# A minibinder against an NYN domain-containing protein

The binder covers a surface of helices, strands and loops on an NYN domain-containing protein from Bacillales. This surface is formed mainly by two stretches far apart in sequence, and it mixes nonpolar side chains, charged groups and exposed backbone. All structures and binding changes described here are computed, not measured.

Target sequence: MKKTAILVDEMNVIQQLRRLGIHGFNPWNAFYQALQRWNGDKKGVKAFYCANVPKEDAEHEKRNNFFEGLINHNIKVSVGTVVYDSNSRRIAKGVDVALALDIVEHARSGVQDIFICTGDADVVPAIIRAQELGSRVHVVVSRAIPAKNITLAADSVVRLEDILETMPPHRIKYFAKERVS

Starting binder: SPSPEELFGLLLDPIGLQIRLWAKDHGITDPSIEDQKEFVRNMIAYLERKAASGTTAFSFFDDDDVPESEEDRELREEFLAAAQARLAALRAQ

Backbone model:
């Protein structure tokens, strides 16, 4: 069995999906399954890089329940912390570092194909290292995102829109679906 | 009437994706111009209703009572403008 890794940066992918009018998936495992089908039905590691709000926040337990749902589909969850910037916007801390370390570690463990769902160029050094270690790196990113540095570094670019077009529509939370018809 | 480039962009933009997802979800292979107009009009009405109520159109937990953030407002306004442009383009056909 060939080893693959599909690594999703939640905040980065969610921002891309929102620009397409998509709120998420029913469930997120459906997105991983679409990427597995795109890659010839090859199985392997599924991982989700995210953050949780402070314990005192009312949303903290909703986030934990969401993470348990991912774990129930054998998706490994790496949880960073949410902090707030000077404009009260949420910033995920520790997510990029965890992703970058795991990219390299999967390459060191012999993973042949690593799919990285982010447009964030901060992980480019990890991509280069994984390639030096013998892995092929595929970056999953929307056509709408100017992600020049990460796409130039990758062995291939998979467009988020193309993956979405392969998914059963009932697995996609498009924003106007049941609310307008 | 929109240029051919504008029509091409609308077919590849988020509104076009919504129409294609909606059509597939309903088993429609080739939605008519009138079906597309109706869908886009309903989307505009939905977005305007969310604006009036101050609740987000972009809740991940299907909770319609979530207050609209500033980021949600900016995105809603962008989608409303795109939907209005698409409706105008469909009417020009």
């Amino acid at each position: 069995m060939k080893k693959t890794a599909i690594l999703v940066d939640e905040m980065n992918v969610i921002q891309q999906l929102r620009r397409l009018g998509i709120h998420g998936f029913n469930p997120w495992n459906a997105f991983y399954q679409a990427l597995q089908r795109w890659n010839g039905d090859k199985k392997g590691v599924k991982a989700f890089y995210c953050a949780n709000v402070p314990k005192e926040d009312a949303e903290h337990e909703k986030r934990n329940n969401f993470f348990e749902g991912l774990i129930n589909h054998n998706i490994k969850v790496s949880v960073g912390t949410v902090v707030y910037d000077s404009n009260s916007r949420r910033i995920a801390k520790g997510v990029d570092v965890a992703l970058a370390l795991d990219i390299v570690e999967h390459a060191r463990s012999g993973v042949q194909d690593i799919f990285i769902c982010t447009g964030d160029a901060d992980v480019v050094p990890a991509i280069i290292r994984a390639q030096e270690l013998g892995s092929r790196v595929h970056v999953v990113v929307s056509r709408a995102i100017p992600a020049k540095n990460i796409t130039l570094a990758a062995d291939s670019v998979v467009r988020l829109e193309d993956i979405l077009e392969t998914m059963p529509p009932h697995r996609i939370k498009y924003f106007a679906k049941e609310r307008v018809s | 009437s929109p240029s051919p480039e504008e029509l091409f962009g609308l077919l590849l933009d988020p509104i076009g994706l919504q129409i294609r997802l909606w059509a597939k979800d309903h088993g429609i292979t080739d939605p008519s111009i009138e079906d597309q107009k109706e869908f886009v009009r309903n989307m505009i009405a939905y977005l305007e209703r969310k604006a009036a109520s101050g609740t987000t159109a972009f809740s991940f937990f299907d909770d319609d009572d979530v207050p609209e953030s500033e980021e949600d407002r900016e995105l809603r306004e962008e989608f409303l403008a795109a939907a209005q442009a698409r409706l105008a383009a469909l009417r020009a056909q």

The binder's first helix lies against target Leu20, Glu165 and Tyr174, while its second helix, a long loop and its third helix gather around target Phe175 and Arg18. Each variant is compared with its parent, the best design up to that point.

## 1. L17H

In the starting design, L17H is predicted to be strongly unfavorable to binding. Binder Leu17, in the first helix, rests against target Leu20, whereas histidine only grazes it and its neighbors. The polar ring is probably a poor substitute for aliphatic packing.

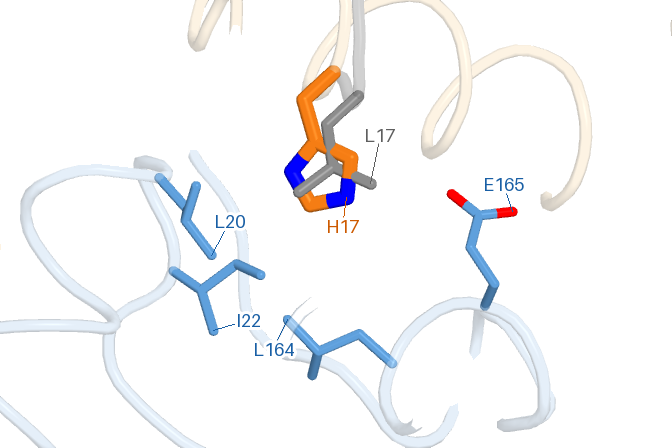
L17H near target Leu20, Ile22, Leu164 and Glu165, with the old side chain gray, the new one orange and target residues blue. Dashes in these pictures mark polar contacts in a single prediction; a bond that most other predictions lack is treated as absent in the text.

## 2. M43I/F61G

Predicted affinity rises with M43I/F61G, and this variant becomes the parent. In the binder's second helix, Ile43 meets target Phe175 as methionine did. In its loop, Phe61 has no lasting partner, but Gly61 forms a backbone-to-backbone hydrogen bond with target His23. Glycine's flexibility may permit this pairing, although neither mutation is tested alone.

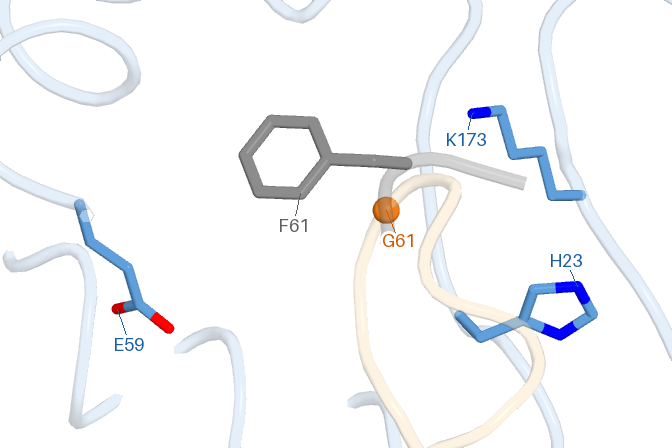
F61G near target His23, Glu59 and Lys173.

## 3. Y46M

When introduced into the parent, Y46M has little effect on modelled binding and is not retained. Like the tyrosine, this second-helix methionine lies against target Phe175, and it also reaches Arg179. A flexible nonpolar chain apparently serves about as well as a ring here.

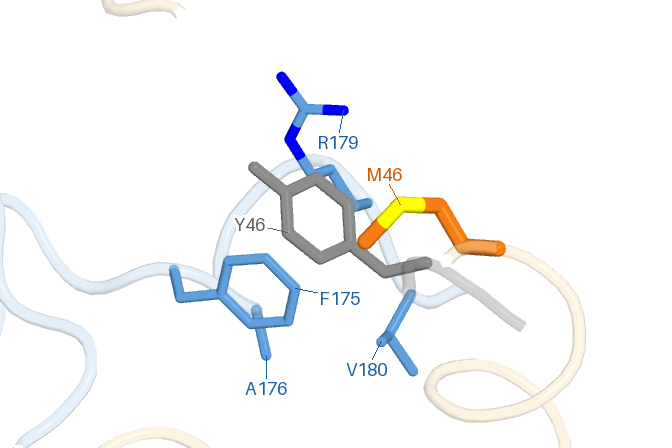
Y46M beside target Phe175 and Arg179.

## 4. F58Y/F79V

If F58Y/F79V is introduced, the prediction is severe impairment. Tyr58 in the binder's loop preserves the contacts with target Arg18 and Phe175. Val79, in the third helix, still touches target Phe175 but gives up Arg19, Leu20 and Gly21. This lost coverage is the likelier cause, though the two mutations cannot be separated.

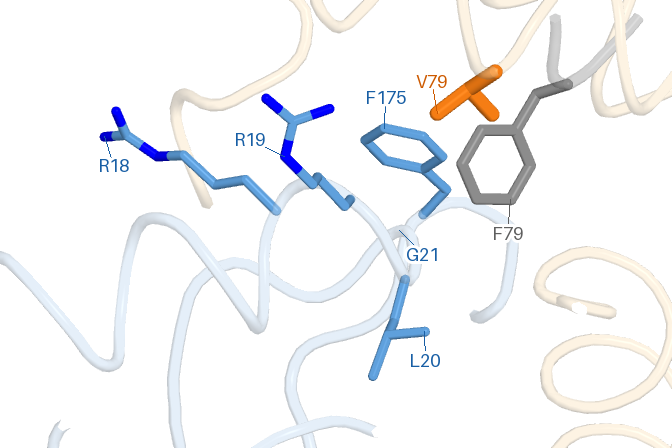
F79V among target Arg19, Leu20, Gly21 and Phe175.

## 5. R20D

The computed verdict on R20D is a greatly impaired binder. Arg20, in the binder's first helix, lies along target Glu165 and forms a salt bridge with it. Aspartate puts a negative charge beside that carboxylate, presumably turning attraction into repulsion.

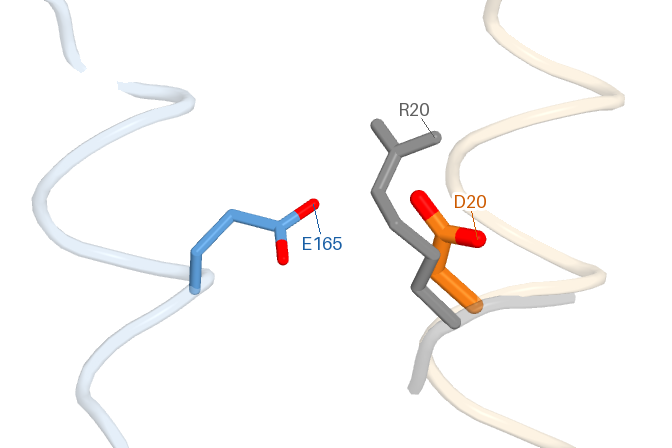
R20D opposite target Glu165.

## 6. N42E

N42E seems inconsequential for predicted binding, and the parent stands. Asparagine and glutamate alike merely brush target Ala176 from the second helix, so there may be little to gain or lose.

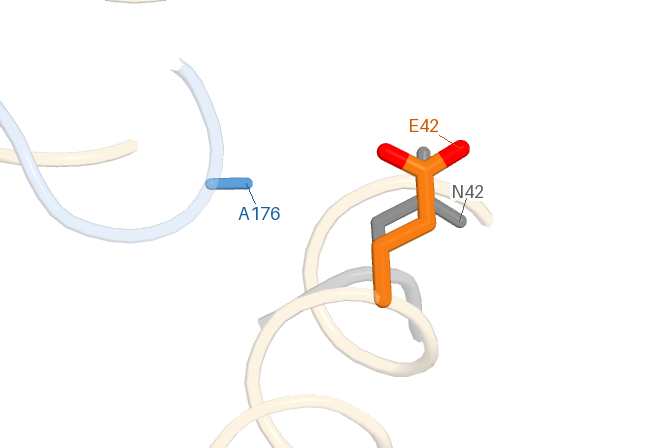
N42E near target Ala176.

## 7. P14A

Computed affinity goes up with P14A, which is carried forward. Binder Pro14 only skims target Arg19 and Leu20, whereas alanine settles against Leu20. Alanine also restores a backbone amide hydrogen and favors helical structure, which may help seat the first helix.

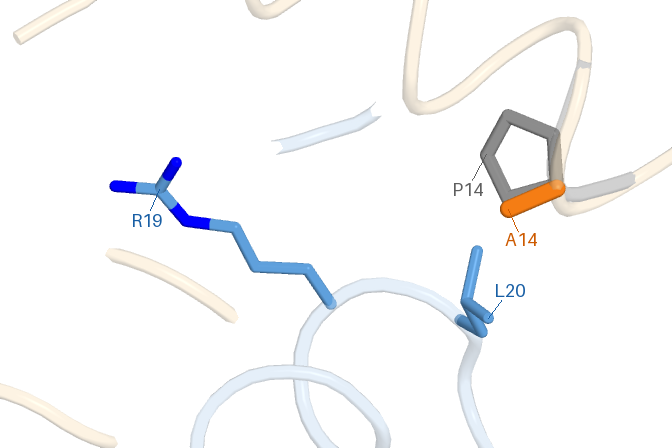
P14A beside target Arg19 and Leu20.

## 8. Q18E/G61Q

Introduced together, Q18E/G61Q sharply impair predicted binding. In the parent, first-helix Gln18 hydrogen-bonds to the backbone of target Leu20, Gly21 and Phe175, and the loop's Gly61 pairs with target His23. The variant has no reliable bound arrangement, so its contacts are unknown. Glutamate lacks the amide's hydrogen-bond donor and glutamine lacks glycine's freedom, and either loss could matter.

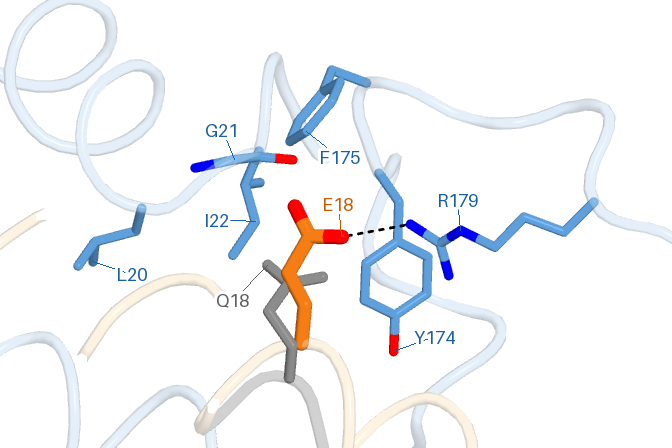
Q18E among target Leu20, Gly21, Tyr174 and Phe175.

## 9. D25I

If D25I is made, binding is expected to weaken greatly. Asp25, in the binder's first helix, touches target Pro169, hydrogen-bonds to Tyr174 and forms a salt bridge with Lys177. Isoleucine lies against target Pro169 and His170 but makes neither polar interaction, suggesting that nonpolar contact cannot replace the carboxylate.

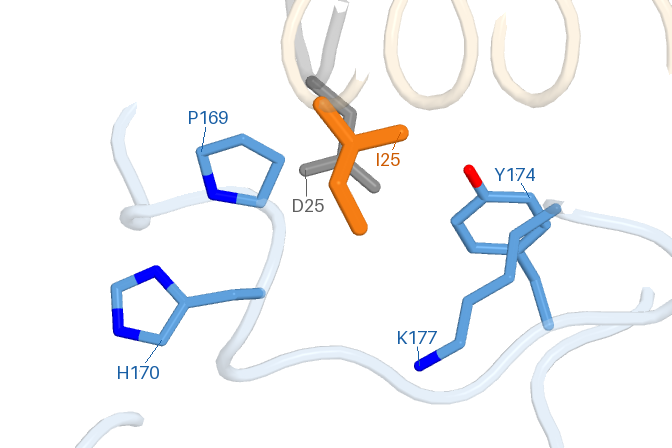
D25I near target Pro169, His170, Tyr174 and Lys177.

## 10. H26G

The H26G variant is modelled as a far poorer binder. The parent's His26 leans on target Arg179 from the first helix, while the variant cannot be placed on the target with confidence. Glycine removes the side chain and may also loosen the helix.

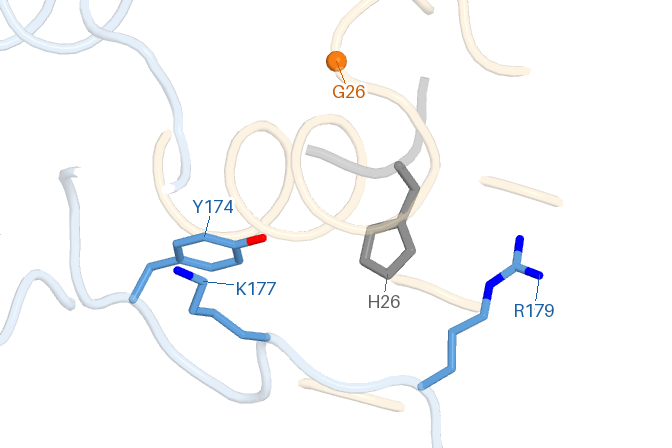
H26G laid onto the parent's pose, near target Tyr174, Lys177 and Arg179.

## 11. A14M/D25V

A14M/D25V appears highly unfavorable to computed binding. In the binder's first helix, Met14 keeps the contact with target Leu20 and adds Glu161. Binder Val25 retains target Pro169 but loses Tyr174 and Lys177. The resemblance to D25I points to the missing aspartate, without excluding a cost from methionine.

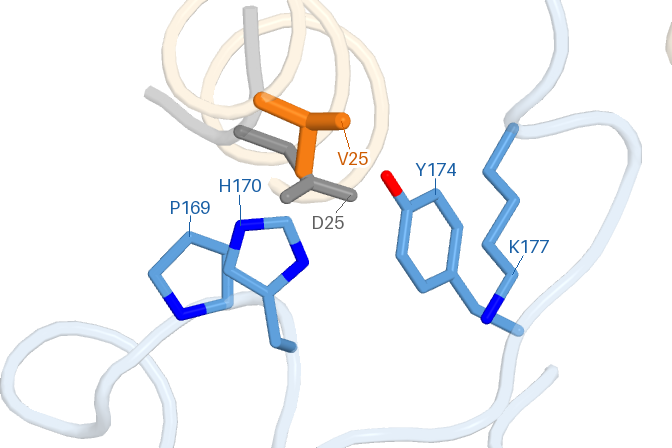
D25V near target Pro169, Tyr174 and Lys177.

## 12. Q18P

Predicted affinity falls steeply with Q18P. Proline touches target Leu20 but makes none of glutamine's hydrogen bonds to the target backbone. Their loss is a plausible cause, perhaps compounded by distortion of the first helix.

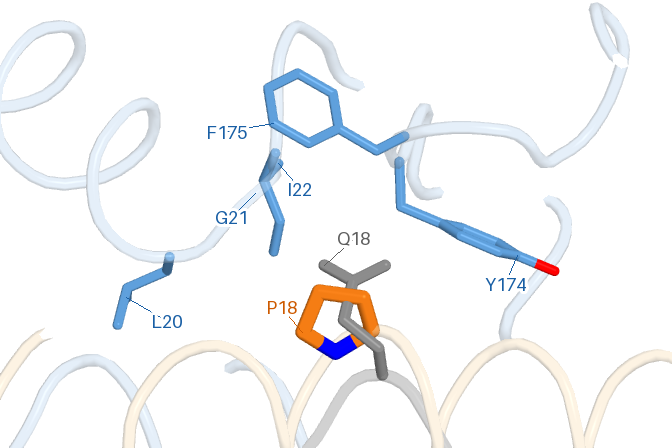
Q18P among target Leu20, Gly21 and Phe175.

## 13. L21K

When placed in the parent, L21K severely weakens modelled binding. Binder Leu21, in the first helix, nestles against target Ile172 and Tyr174. No dependable complex emerges for lysine, but burying a charge against these largely nonpolar side chains is likely to be costly.

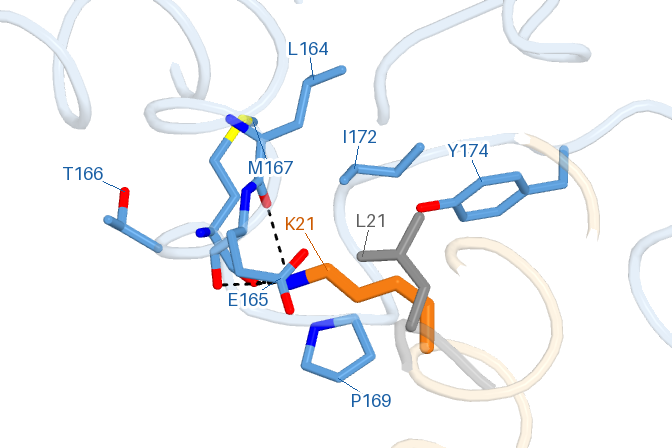
L21K near target Glu165, Ile172 and Tyr174.

## 14. F60T

If F60T is introduced, essentially no change in binding is predicted, and the parent is kept. Phe60, in the binder's loop, spreads across target Ile14, Leu17, His23, Gly24 and Trp28, of which threonine reaches only Ile14. Elsewhere, binder Lys24 gains a salt bridge to target Glu165 and binder Tyr46 a hydrogen bond to target His23, while binder Asp25 loses its bridge to target Lys177. The contacts do not clearly explain why so much packing is dispensable.

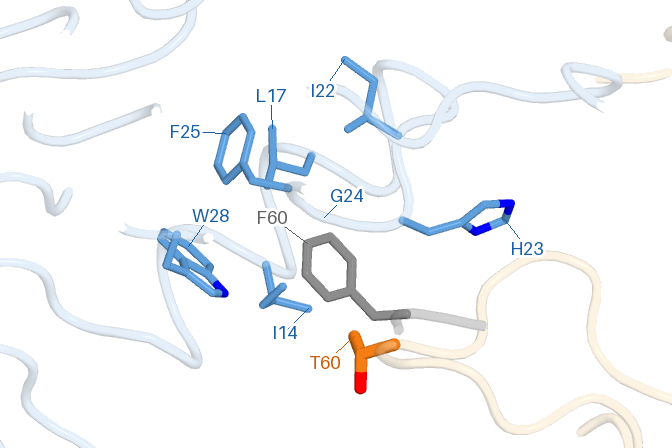
F60T beside target Ile14, Leu17, His23 and Trp28.

## 15. Q18R

For Q18R, the computed verdict is a much weaker binder. The variant yields no trustworthy structure to set against glutamine's bonds to the target backbone. Arginine can donate hydrogen bonds, so the site probably also depends on glutamine's size and neutrality.

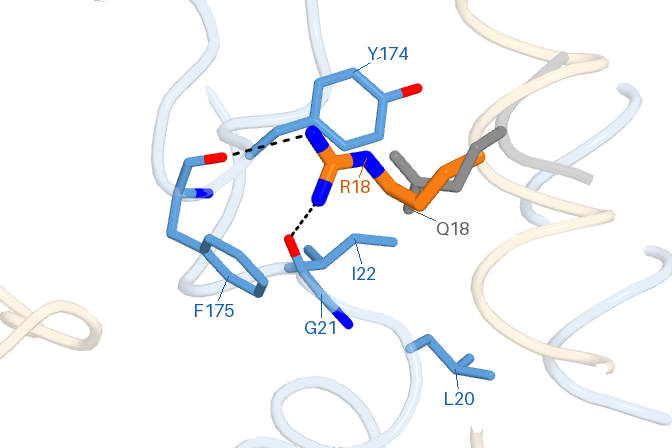
Q18R among target Leu20, Gly21, Tyr174 and Phe175.

## 16. F39A

F39A appears strongly favorable to predicted binding and gives the new parent. Phe39, in the binder's second helix, presses on target Tyr174 and Ala176, whereas alanine scarcely reaches Ala176. Binder Gln18 gains a hydrogen bond to the backbone of target Ala176, binder Trp22 shifts from target Tyr174 to Ala176, and binder Lys24 bonds to the backbone of target Met167. Although some other packing is lost, removing the ring may let the first helix fit more closely.

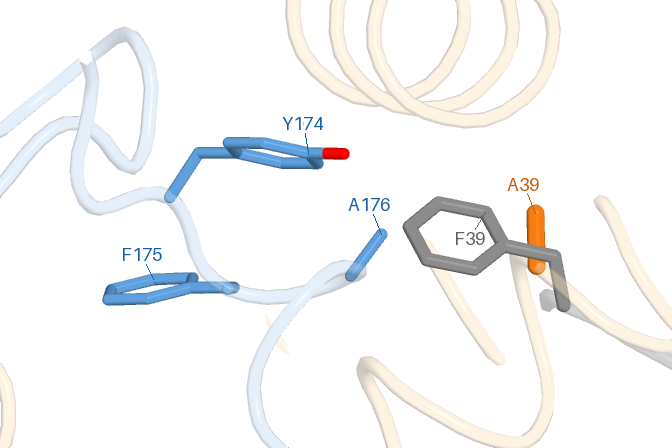
F39A beside target Tyr174, Phe175 and Ala176.

## 17. L21R

Modelled affinity goes down with L21R, so leucine stays. Arginine keeps leucine's contact with target Tyr174, adds Ile172, and hydrogen-bonds to the backbone of target Leu164, Glu165 and Met167. However, binder Arg20 and Asp25 lose packing, and binder Lys24 loses its bond to target Met167. The new bonds apparently do not repay the cost of burying a charge and disturbing its neighbors.

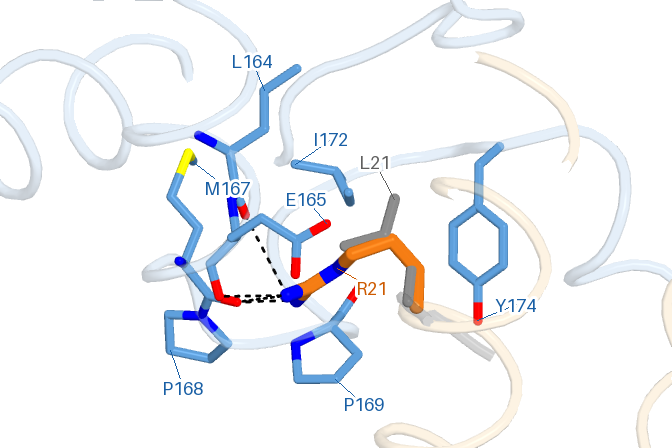
L21R among target Leu164, Glu165, Met167, Ile172 and Tyr174.

## The resulting design

The best design carries P14A/F39A/M43I/F61G. It is predicted to bind far better than the start, with a confidently modelled interface.

Final binder: SPSPEELFGLLLDAIGLQIRLWAKDHGITDPSIEDQKEAVRNIIAYLERKAASGTTAFSFGDDDDVPESEEDRELREEFLAAAQARLAALRAQ

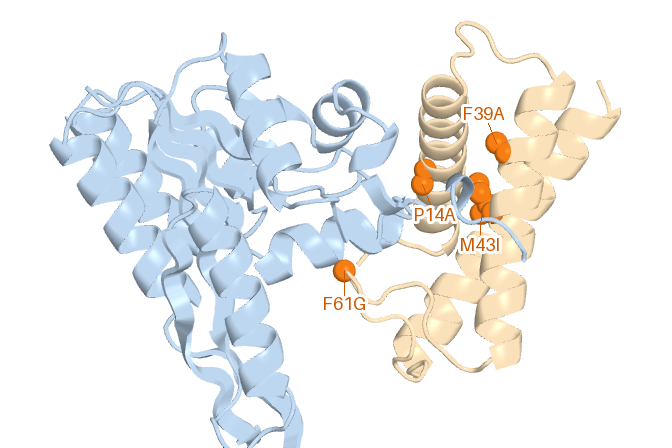
The final complex, with the target pale blue, the binder pale orange and side chains that differ from the start as orange spheres.

## What this target wants from a binder

The predictions favor a first helix that matches the target's mixed chemistry position by position. Binder Gln18 supplies a neutral amide that ties together the backbones of both target stretches. Binder Ala14 and Leu17 offer nonpolar surface to target Leu20, and binder Leu21 does the same for target Tyr174. Around them, binder Arg20 complements target Glu165, binder Asp25 hydrogen-bonds to target Tyr174, and histidine is preferred to glycine at position 26.

Elsewhere in the binder, the predictions favor a small side chain at 39. On the less direct evidence of paired mutations, they also favor Ile43 with Gly61, and a large aromatic group at 79. Positions 42, 46 and 60 tolerate the substitutions tried.

The changes to avoid are a polar ring at 17, replacement of the amide at 18, negative charge at 20, positive charge at 21 and branched nonpolar residues at 25. Added contact is not enough in itself: in these models, making room can be worth more than filling it.